# Editing a nanobody against the toxin RelE

The target is the bacterial addiction module toxin RelE.

Target sequence: MTYRVLLKKNASKQFASLSEKDQKRVLASLNELRVHPYAGKKLHGDLQGLWSIRVWPYRIIYTVEKKIVTVTVVSIGDRKNIYKKLKSYCSKCG

Starting nanobody, numbered sequentially along its chain: QVQLQESGGGLVQAGGSLRLSCAASGQTSRIRIMGWFRQAPGKEREFVALIFRSSGNTYYADSVQGRFTISRDNAETTVYLQMNSLKPEDTAVYYCAALVQGSDDPLSRELYWGQGTQVTVSS

Computed backbone of the complex, before any changes:
Amino acid sequence: MTYRVLLKKNASKQFASLSEKDQKRVLASLNELRVHPYAGKKLHGDLQGLWSIRVWPYRIIYTVEKKIVTVTVVSIGDRKNIYKKLKSYCSKCG
Amino acid sequence: QVQLQESGGGLVQAGGSLRLSCAASGQTSRIRIMGWFRQAPGKEREFVALIFRSSGNTYYADSVQGRFTISRDNAETTVYLQMNSLKPEDTAVYYCAALVQGSDDPLSRELYWGQGTQVTVSS
């Protein structure tokens, strides 16, 4: 089963701000989620419902909606900042 | 929406060359990145090459650097993968990919994929 991979507004902006070399590394990792959407770590607590994969030094935060066979990337950034900013943005709003 | 069609796959002997094409159709002006991935039997799909629309810059996996060349036509709707000095380990299904800017929300992006074309390199 192959999932759609969508980058929402914030993630798309964050992606575009990366160097082209880093964009390439992120795209390669996002291709993996198309086939293995649950390959990342499941997040807990305030971040429940989200998943994380690493593309050092970045984290890619995403949701999986099995009903519509879609992976939605909600944030891309370094570890220190990404979780703080994520709490201020609702990944399920919209 | 964007549709991707690969062509040019086939059987070739080691040391030979092959050229793949990927034609994009639909809302192609929104394409920002195009490229190629491949999947060998029993292996995970891996990155091969990308070309960035705005810069024209290209990037390659280490395993194909110097042997493969990605290029595009003047309309930037078709990309090519020139594969030289082919080896049996290049045997795989090759997939075209595109990162496309959303039409309703230009700050969103979506990945699109072709159906794949088989490349078989015999010794």

All structures here are predictions, and computation rather than experiment decides whether an edit helps, harms or leaves binding alone.

## Round 1: p.Ser108Val

With p.Ser108Val in CDR3, the nanobody ranks better than the starting design. Serine only grazes the target's Leu7 and Ser12. Valine is also a light touch, but it reaches RelE's Lys9 as well, and the binder's Glu110 now rests against the target's Leu6.

These Leu residues belong to a RelE strand that pairs with the CDR3 backbone. Valine branches at its beta carbon and favors an extended chain, so it may help by steadying that pairing. The edit is carried forward in the running best.

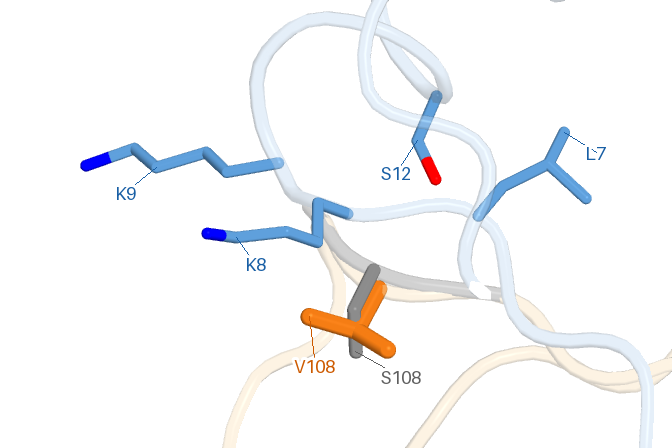
Close-up of p.Ser108Val beside RelE's Leu7, Lys8, Lys9 and Ser12, with the old side chain in gray, the new one in orange and target residues in blue. Dashes in these pictures mark polar contacts in a single prediction; the text counts only contacts that most of the models share.

## Round 2: p.Ser55Arg

The CDR2 edit p.Ser55Arg ranks far worse than the running best. Serine donates a hydrogen bond to Glu20, a helical residue of the target. Arginine could in principle form a salt bridge there, yet it finds no lasting partner on RelE, and a new contact between the binder's Val108 and the target's Lys8 does not compensate. The long side chain probably overshoots a carboxylate that serine reaches easily.

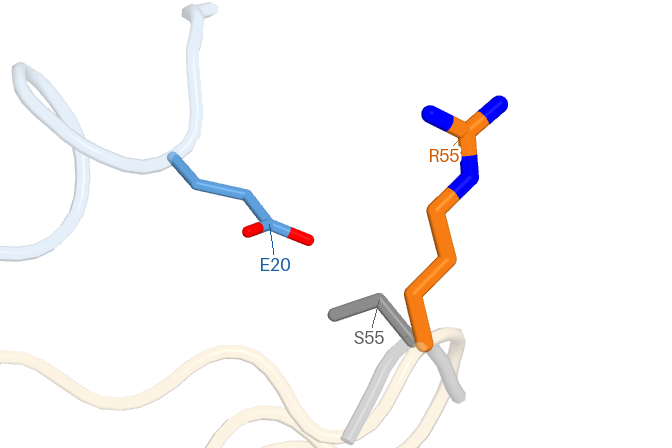
Close-up of p.Ser55Arg with the target's Glu20.

## Round 3: p.Asn57Arg/p.Leu111Ala

Together, p.Asn57Arg/p.Leu111Ala rank far worse, and the variant cannot be placed reliably on RelE. In the running best, Asn57 of CDR2 hydrogen-bonds to the target's Glu20. Leu111 of CDR3 pairs its backbone with the target's Val5 and sets its side chain among RelE's Val5, Leu27 and Leu30.

Arginine may disrupt the polar contact, while alanine would leave a gap in the hydrophobic cluster. Either or both could be responsible.

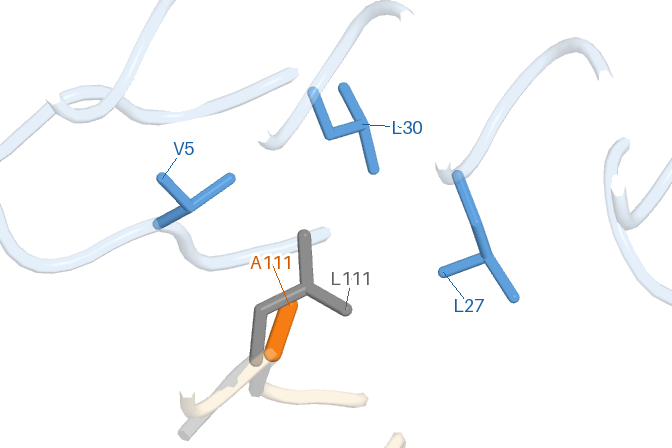
Close-up of p.Leu111Ala with the target's Val5, Leu27 and Leu30.

## Round 4: p.Leu99Arg

Introducing p.Leu99Arg into CDR3 gives a design that ranks far worse, with no trustworthy bound arrangement. Leu99 lies against Phe15 and Leu27 on the target's helices. An arginine here would have to shed water from its charged tip to enter a nonpolar patch, a likely reason for the drop.

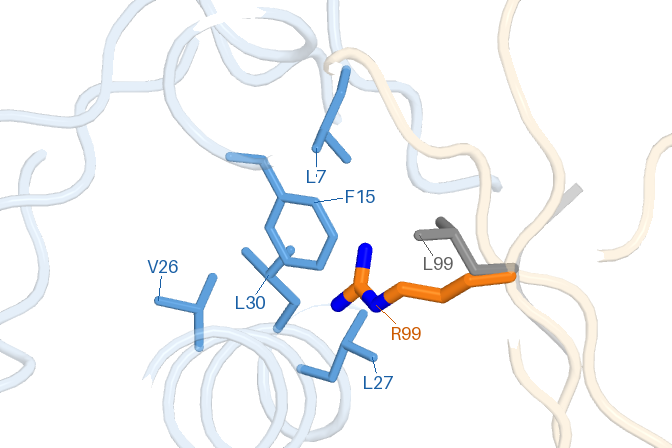
Close-up of p.Leu99Arg, laid onto the earlier design's pose, with the target's Leu7, Phe15, Val26, Leu27 and Leu30.

## Round 5: p.Phe52Tyr/p.Tyr59Arg

The CDR2 pair p.Phe52Tyr/p.Tyr59Arg ranks far worse, and its position on the target is uncertain. Beforehand, Phe52 covers RelE's Glu20 and Gln23, while Tyr59 both leans on Glu20 and hydrogen-bonds to it.

The edits add a hydroxyl to one ring and replace the other with a flexible, positive side chain near the target's Lys21 and Lys24. Crowding or charge repulsion is plausible, but this round cannot separate the two edits.

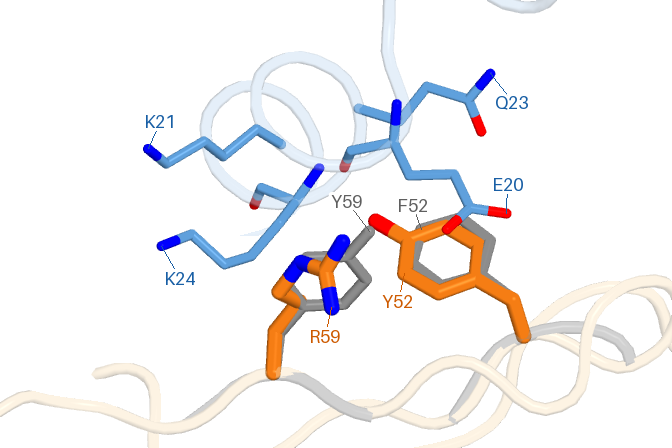
Close-up of p.Phe52Tyr/p.Tyr59Arg, laid onto the earlier design's pose, with the target's Glu20, Lys21, Gln23 and Lys24.

## Round 6: p.Phe52His/p.Tyr59Trp

At the same positions, p.Phe52His/p.Tyr59Trp ranks far worse than the running best. His52 retains the contacts with RelE's Glu20 and Gln23 and adds a hydrogen bond to Gln23. Trp59 still bonds to Glu20 and extends over the target's Lys21 and Lys24.

Elsewhere, the binder's Arg45, Asn57 and Arg109 gain contacts, but Arg109 loses its hydrogen bond to the backbone of the target's Ser12, and the binder's Leu111 parts from RelE's Leu27. The new rings may shift the overall fit, though the contacts do not clearly account for so large a fall.

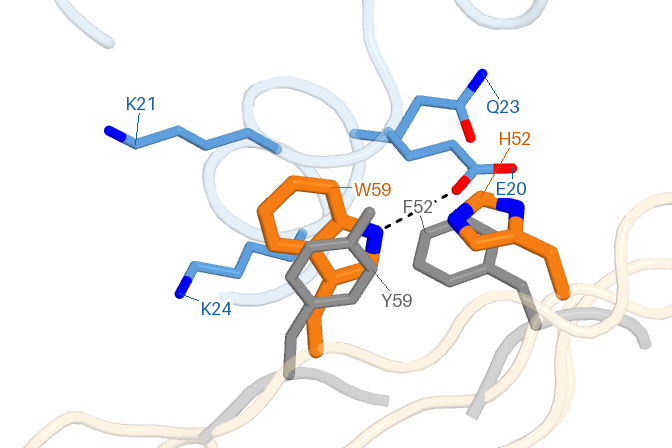
Close-up of p.Phe52His/p.Tyr59Trp with the target's Glu20, Lys21, Gln23 and Lys24.

## Round 7: p.Arg109Met

The design ranks better with p.Arg109Met in CDR3. Arginine pairs its backbone with the target's Leu7 and hydrogen-bonds to the backbone of RelE's Ser12. Methionine preserves the Leu7 pairing, bonds to Ser12 through its own backbone, and settles against Ser12 and the target's Phe15.

A flexible, uncharged chain seems better suited to this largely nonpolar spot on a lysine-rich target. Met109 joins Val108 in the running best.

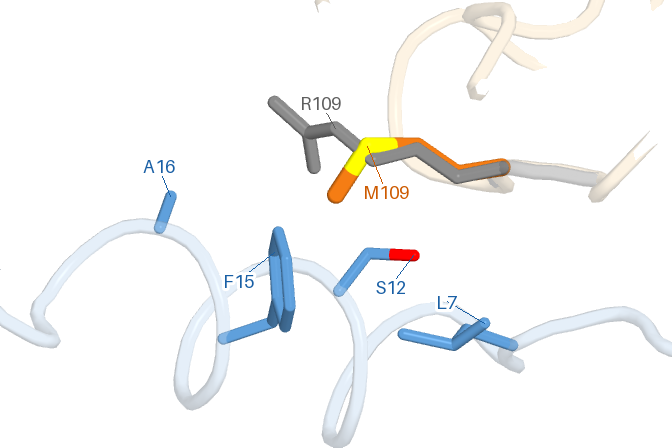
Close-up of p.Arg109Met with the target's Leu7, Ser12, Phe15 and Ala16.

## Round 8: p.Phe52Ala

Trimming CDR2 with p.Phe52Ala leaves the design ranking far worse, without a dependable model of the complex. A methyl group cannot span RelE's Glu20 and Gln23 as the phenyl ring does. Although both target residues are polar, their side chains have carbon stems that a ring can cover, and that cover appears to matter.

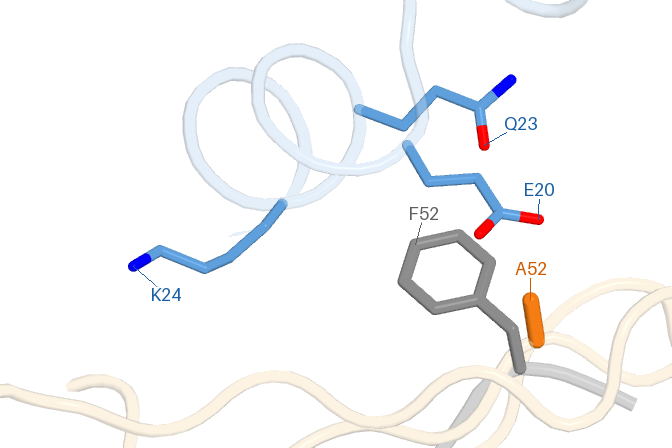
Close-up of p.Phe52Ala with the target's Glu20, Gln23 and Lys24.

## Round 9: p.Glu110Asn

After p.Glu110Asn in CDR3, the nanobody ranks worse. Glutamate forms a salt bridge with the target's Arg4 and lies along its Leu6, whereas the shorter, neutral asparagine just brushes RelE's Val5 and Leu6. Asparagine may give up those interactions without offering anything in return, and it tends to be a poor fit for strand-like backbones.

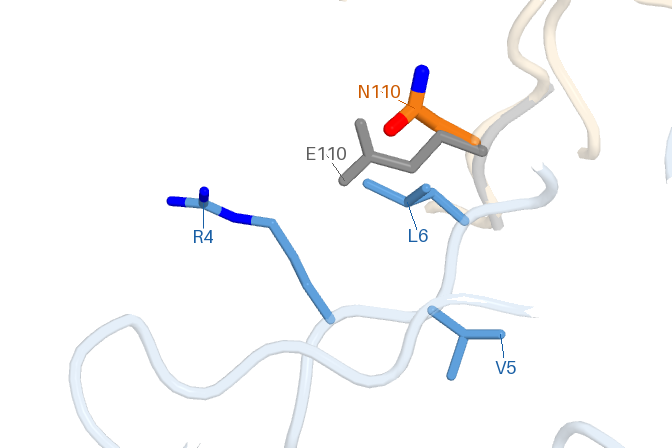
Close-up of p.Glu110Asn with the target's Arg4, Val5 and Leu6.

## Round 10: p.Phe52Asn

The edit p.Phe52Asn ranks far worse and yields no convincing docked structure. An amide could in principle hydrogen-bond with RelE's Glu20 or Gln23, but it presumably cannot replace the broad nonpolar face that this CDR2 phenylalanine presents to them.

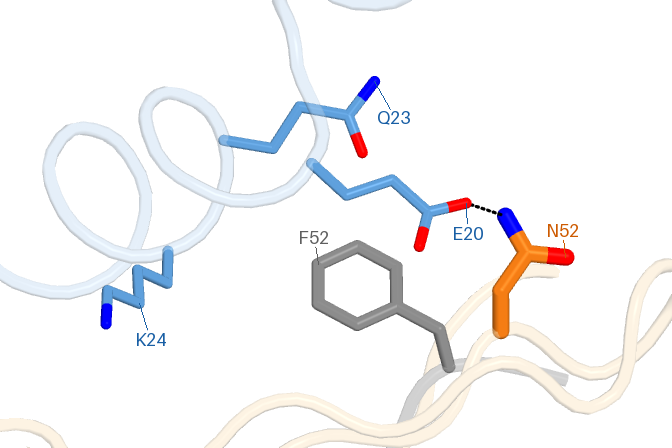
Close-up of p.Phe52Asn with the target's Glu20, Gln23 and Lys24.

## Round 11: p.Phe52Asp

With p.Phe52Asp, the design ranks far worse, and how it would sit on RelE is unresolved. Aspartate removes the ring from the target's Glu20 and Gln23 and brings a negative charge near Glu20. Repulsion may contribute, but neutral alanine and asparagine also fare badly, so losing the ring could be enough.

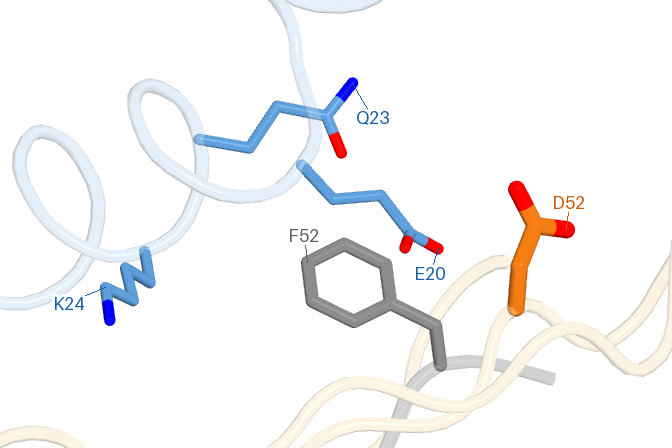
Close-up of p.Phe52Asp with the target's Glu20, Gln23 and Lys24.

## Round 12: p.Arg32Tyr

In CDR1, p.Arg32Tyr ranks better than the running best. Arginine has no consistent contact with RelE. Tyrosine sets its ring against the target's Phe15 and hydrogen-bonds to its Gln23, although the binder's Leu99 loses touch with RelE's Leu27.

Tyrosine seems to suit a site where a nonpolar surface borders a polar partner, since its ring serves one and its hydroxyl the other. Tyr32 is carried forward with Val108 and Met109.

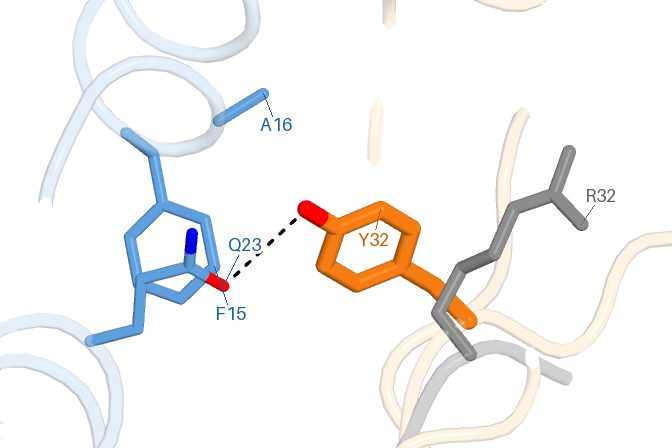
Close-up of p.Arg32Tyr with the target's Phe15, Ala16 and Gln23.

## Round 13: p.Phe52Tyr

On its own, p.Phe52Tyr ranks far worse. Tyrosine keeps phenylalanine's contacts with RelE's Glu20 and Gln23 and gains a hydrogen bond to Gln23. However, the binder's Ser55 no longer bonds to Glu20, and its framework Glu44 loses a hydrogen bond to the target's His36.

The added hydroxyl may nudge the nanobody out of its preferred fit. Taken with the other variants here, the result suggests that this site needs a ring with no polar group.

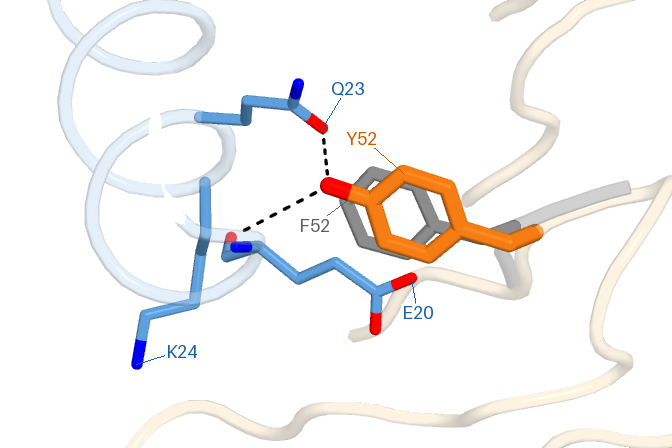
Close-up of p.Phe52Tyr with the target's Glu20, Gln23 and Lys24.

## Round 14: p.Tyr32Phe

Removing the CDR1 hydroxyl through p.Tyr32Phe makes the design rank worse. The ring still meets RelE's Phe15 and now its Ala16, and the binder's Leu50 picks up the target's Leu27, but the hydrogen bond to RelE's Gln23 is gone. Because only the hydroxyl differs, that bond is probably part of tyrosine's advantage at this position.

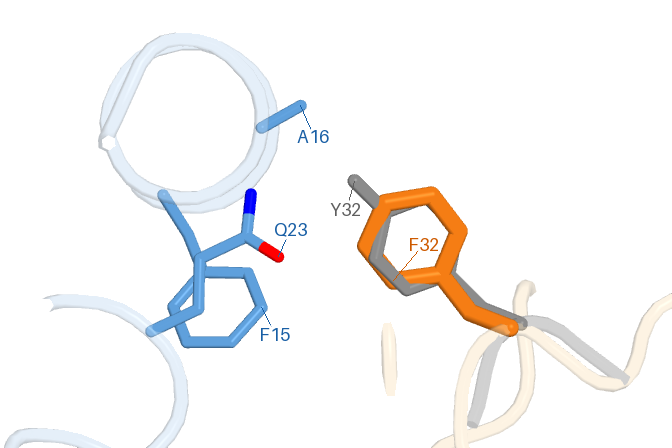
Close-up of p.Tyr32Phe with the target's Phe15, Ala16 and Gln23.

## Round 15: p.Leu107Phe

The CDR3 edit p.Leu107Phe ranks about the same as the running best. Leucine rests on the target's Lys9. Phenylalanine reaches RelE's Lys13 too, and its backbone hydrogen-bonds to the target's Ser12. Extra bulk against these flexible lysines apparently adds little, and the edit is not kept.

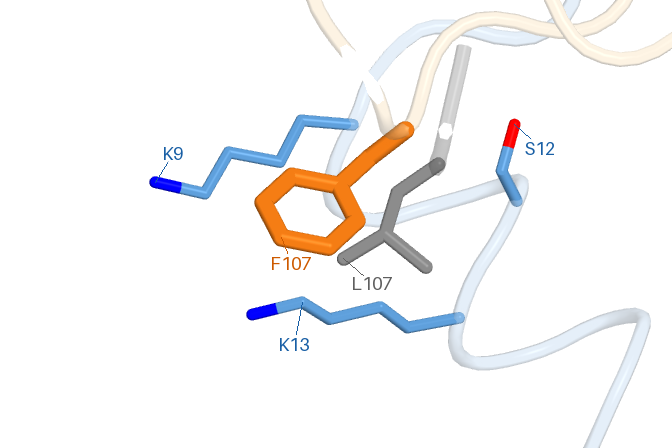
Close-up of p.Leu107Phe with the target's Lys9, Ser12 and Lys13.

## Round 16: p.Met109Tyr

Placing p.Met109Tyr in CDR3 produces a variant that ranks far worse. Tyrosine preserves methionine's backbone bonds to RelE's Leu7 and Ser12, and its side chain contacts the target's Ser12 and Phe15. Nothing in these contacts explains the drop. One possibility is that a rigid, polar-tipped ring fits poorly where methionine can bend into place.

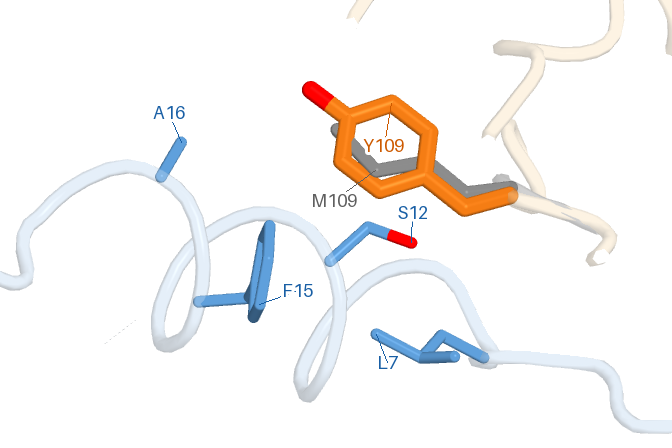
Close-up of p.Met109Tyr with the target's Leu7, Ser12, Phe15 and Ala16.

## Round 17: p.Leu107Gly/p.Glu110Ala

The CDR3 combination p.Leu107Gly/p.Glu110Ala ranks better and becomes the running best. Gly107 gives up leucine's contact with the target's Lys9 and makes a backbone hydrogen bond to its Ser12. Ala110 drops the salt bridge to RelE's Arg4 and only skims its Val5 and Leu6. The binder's Phe37 also loses contact with the target's Ala28.

Glycine may let the loop settle more comfortably, and alanine may suit the backbone better than asparagine does. Neither edit is tested alone, so neither can take the credit, but in this combination the salt bridge is dispensable.

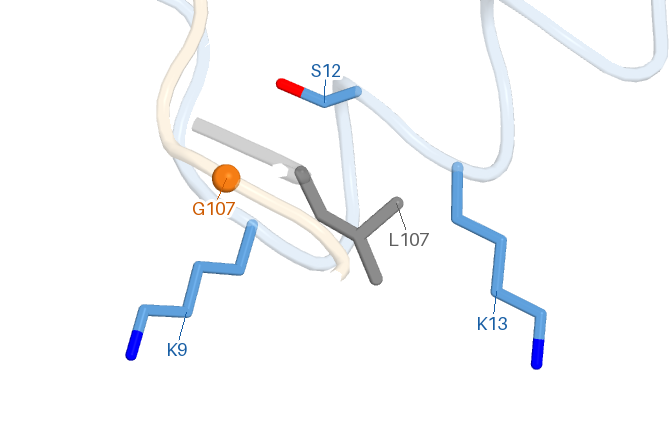
Close-up of p.Leu107Gly with the target's Lys9, Ser12 and Lys13.

## The final design

The best design overall carries p.Arg32Tyr/p.Leu107Gly/p.Ser108Val/p.Arg109Met/p.Glu110Ala. It ranks far better than the start, and its interface is predicted with confidence.

Final sequence: QVQLQESGGGLVQAGGSLRLSCAASGQTSRIYIMGWFRQAPGKEREFVALIFRSSGNTYYADSVQGRFTISRDNAETTVYLQMNSLKPEDTAVYYCAALVQGSDDPGVMALYWGQGTQVTVSS

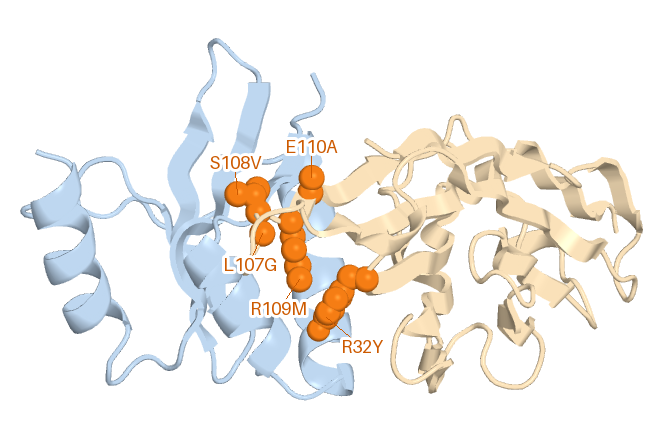
The whole final complex, with RelE in pale blue, the nanobody in pale orange and the side chains that differ from the start as orange spheres.

## What RelE wants from a binder

The predictions favor a CDR3 that pairs its backbone with the target's Val5 and Leu7, through binder residues 111 and 109, and also bonds to RelE's Ser12. Valine suits position 108, and methionine suits 109 better than arginine or tyrosine. Gly107 and Ala110 are favored as a pair, while Asn110 is not. In the final model, the binder's Asp104 also forms a salt bridge with the target's Lys9.

Around RelE's Phe15 and Leu27, the models favor nonpolar side chains, supplied by the binder's Ile33, Leu99, Met109 and Leu111. Position 32 does best with tyrosine, which reaches both Phe15 and Gln23 of the target.

In CDR2, the predictions favor keeping Phe52, with Ser55, Asn57 and Tyr59 hydrogen-bonding to RelE's Glu20. The binder's Phe47 and Leu50 cover the target's Lys24, and the framework residues Phe37, Glu44, Arg45 and Trp113 meet the region of RelE's Asn31, Arg34 and His36, though none of these binder positions is tested.

The changes to avoid, by these predictions, are arginine at binder positions 55 or 99, and smaller or more polar replacements for Phe52, even when they add a hydrogen bond.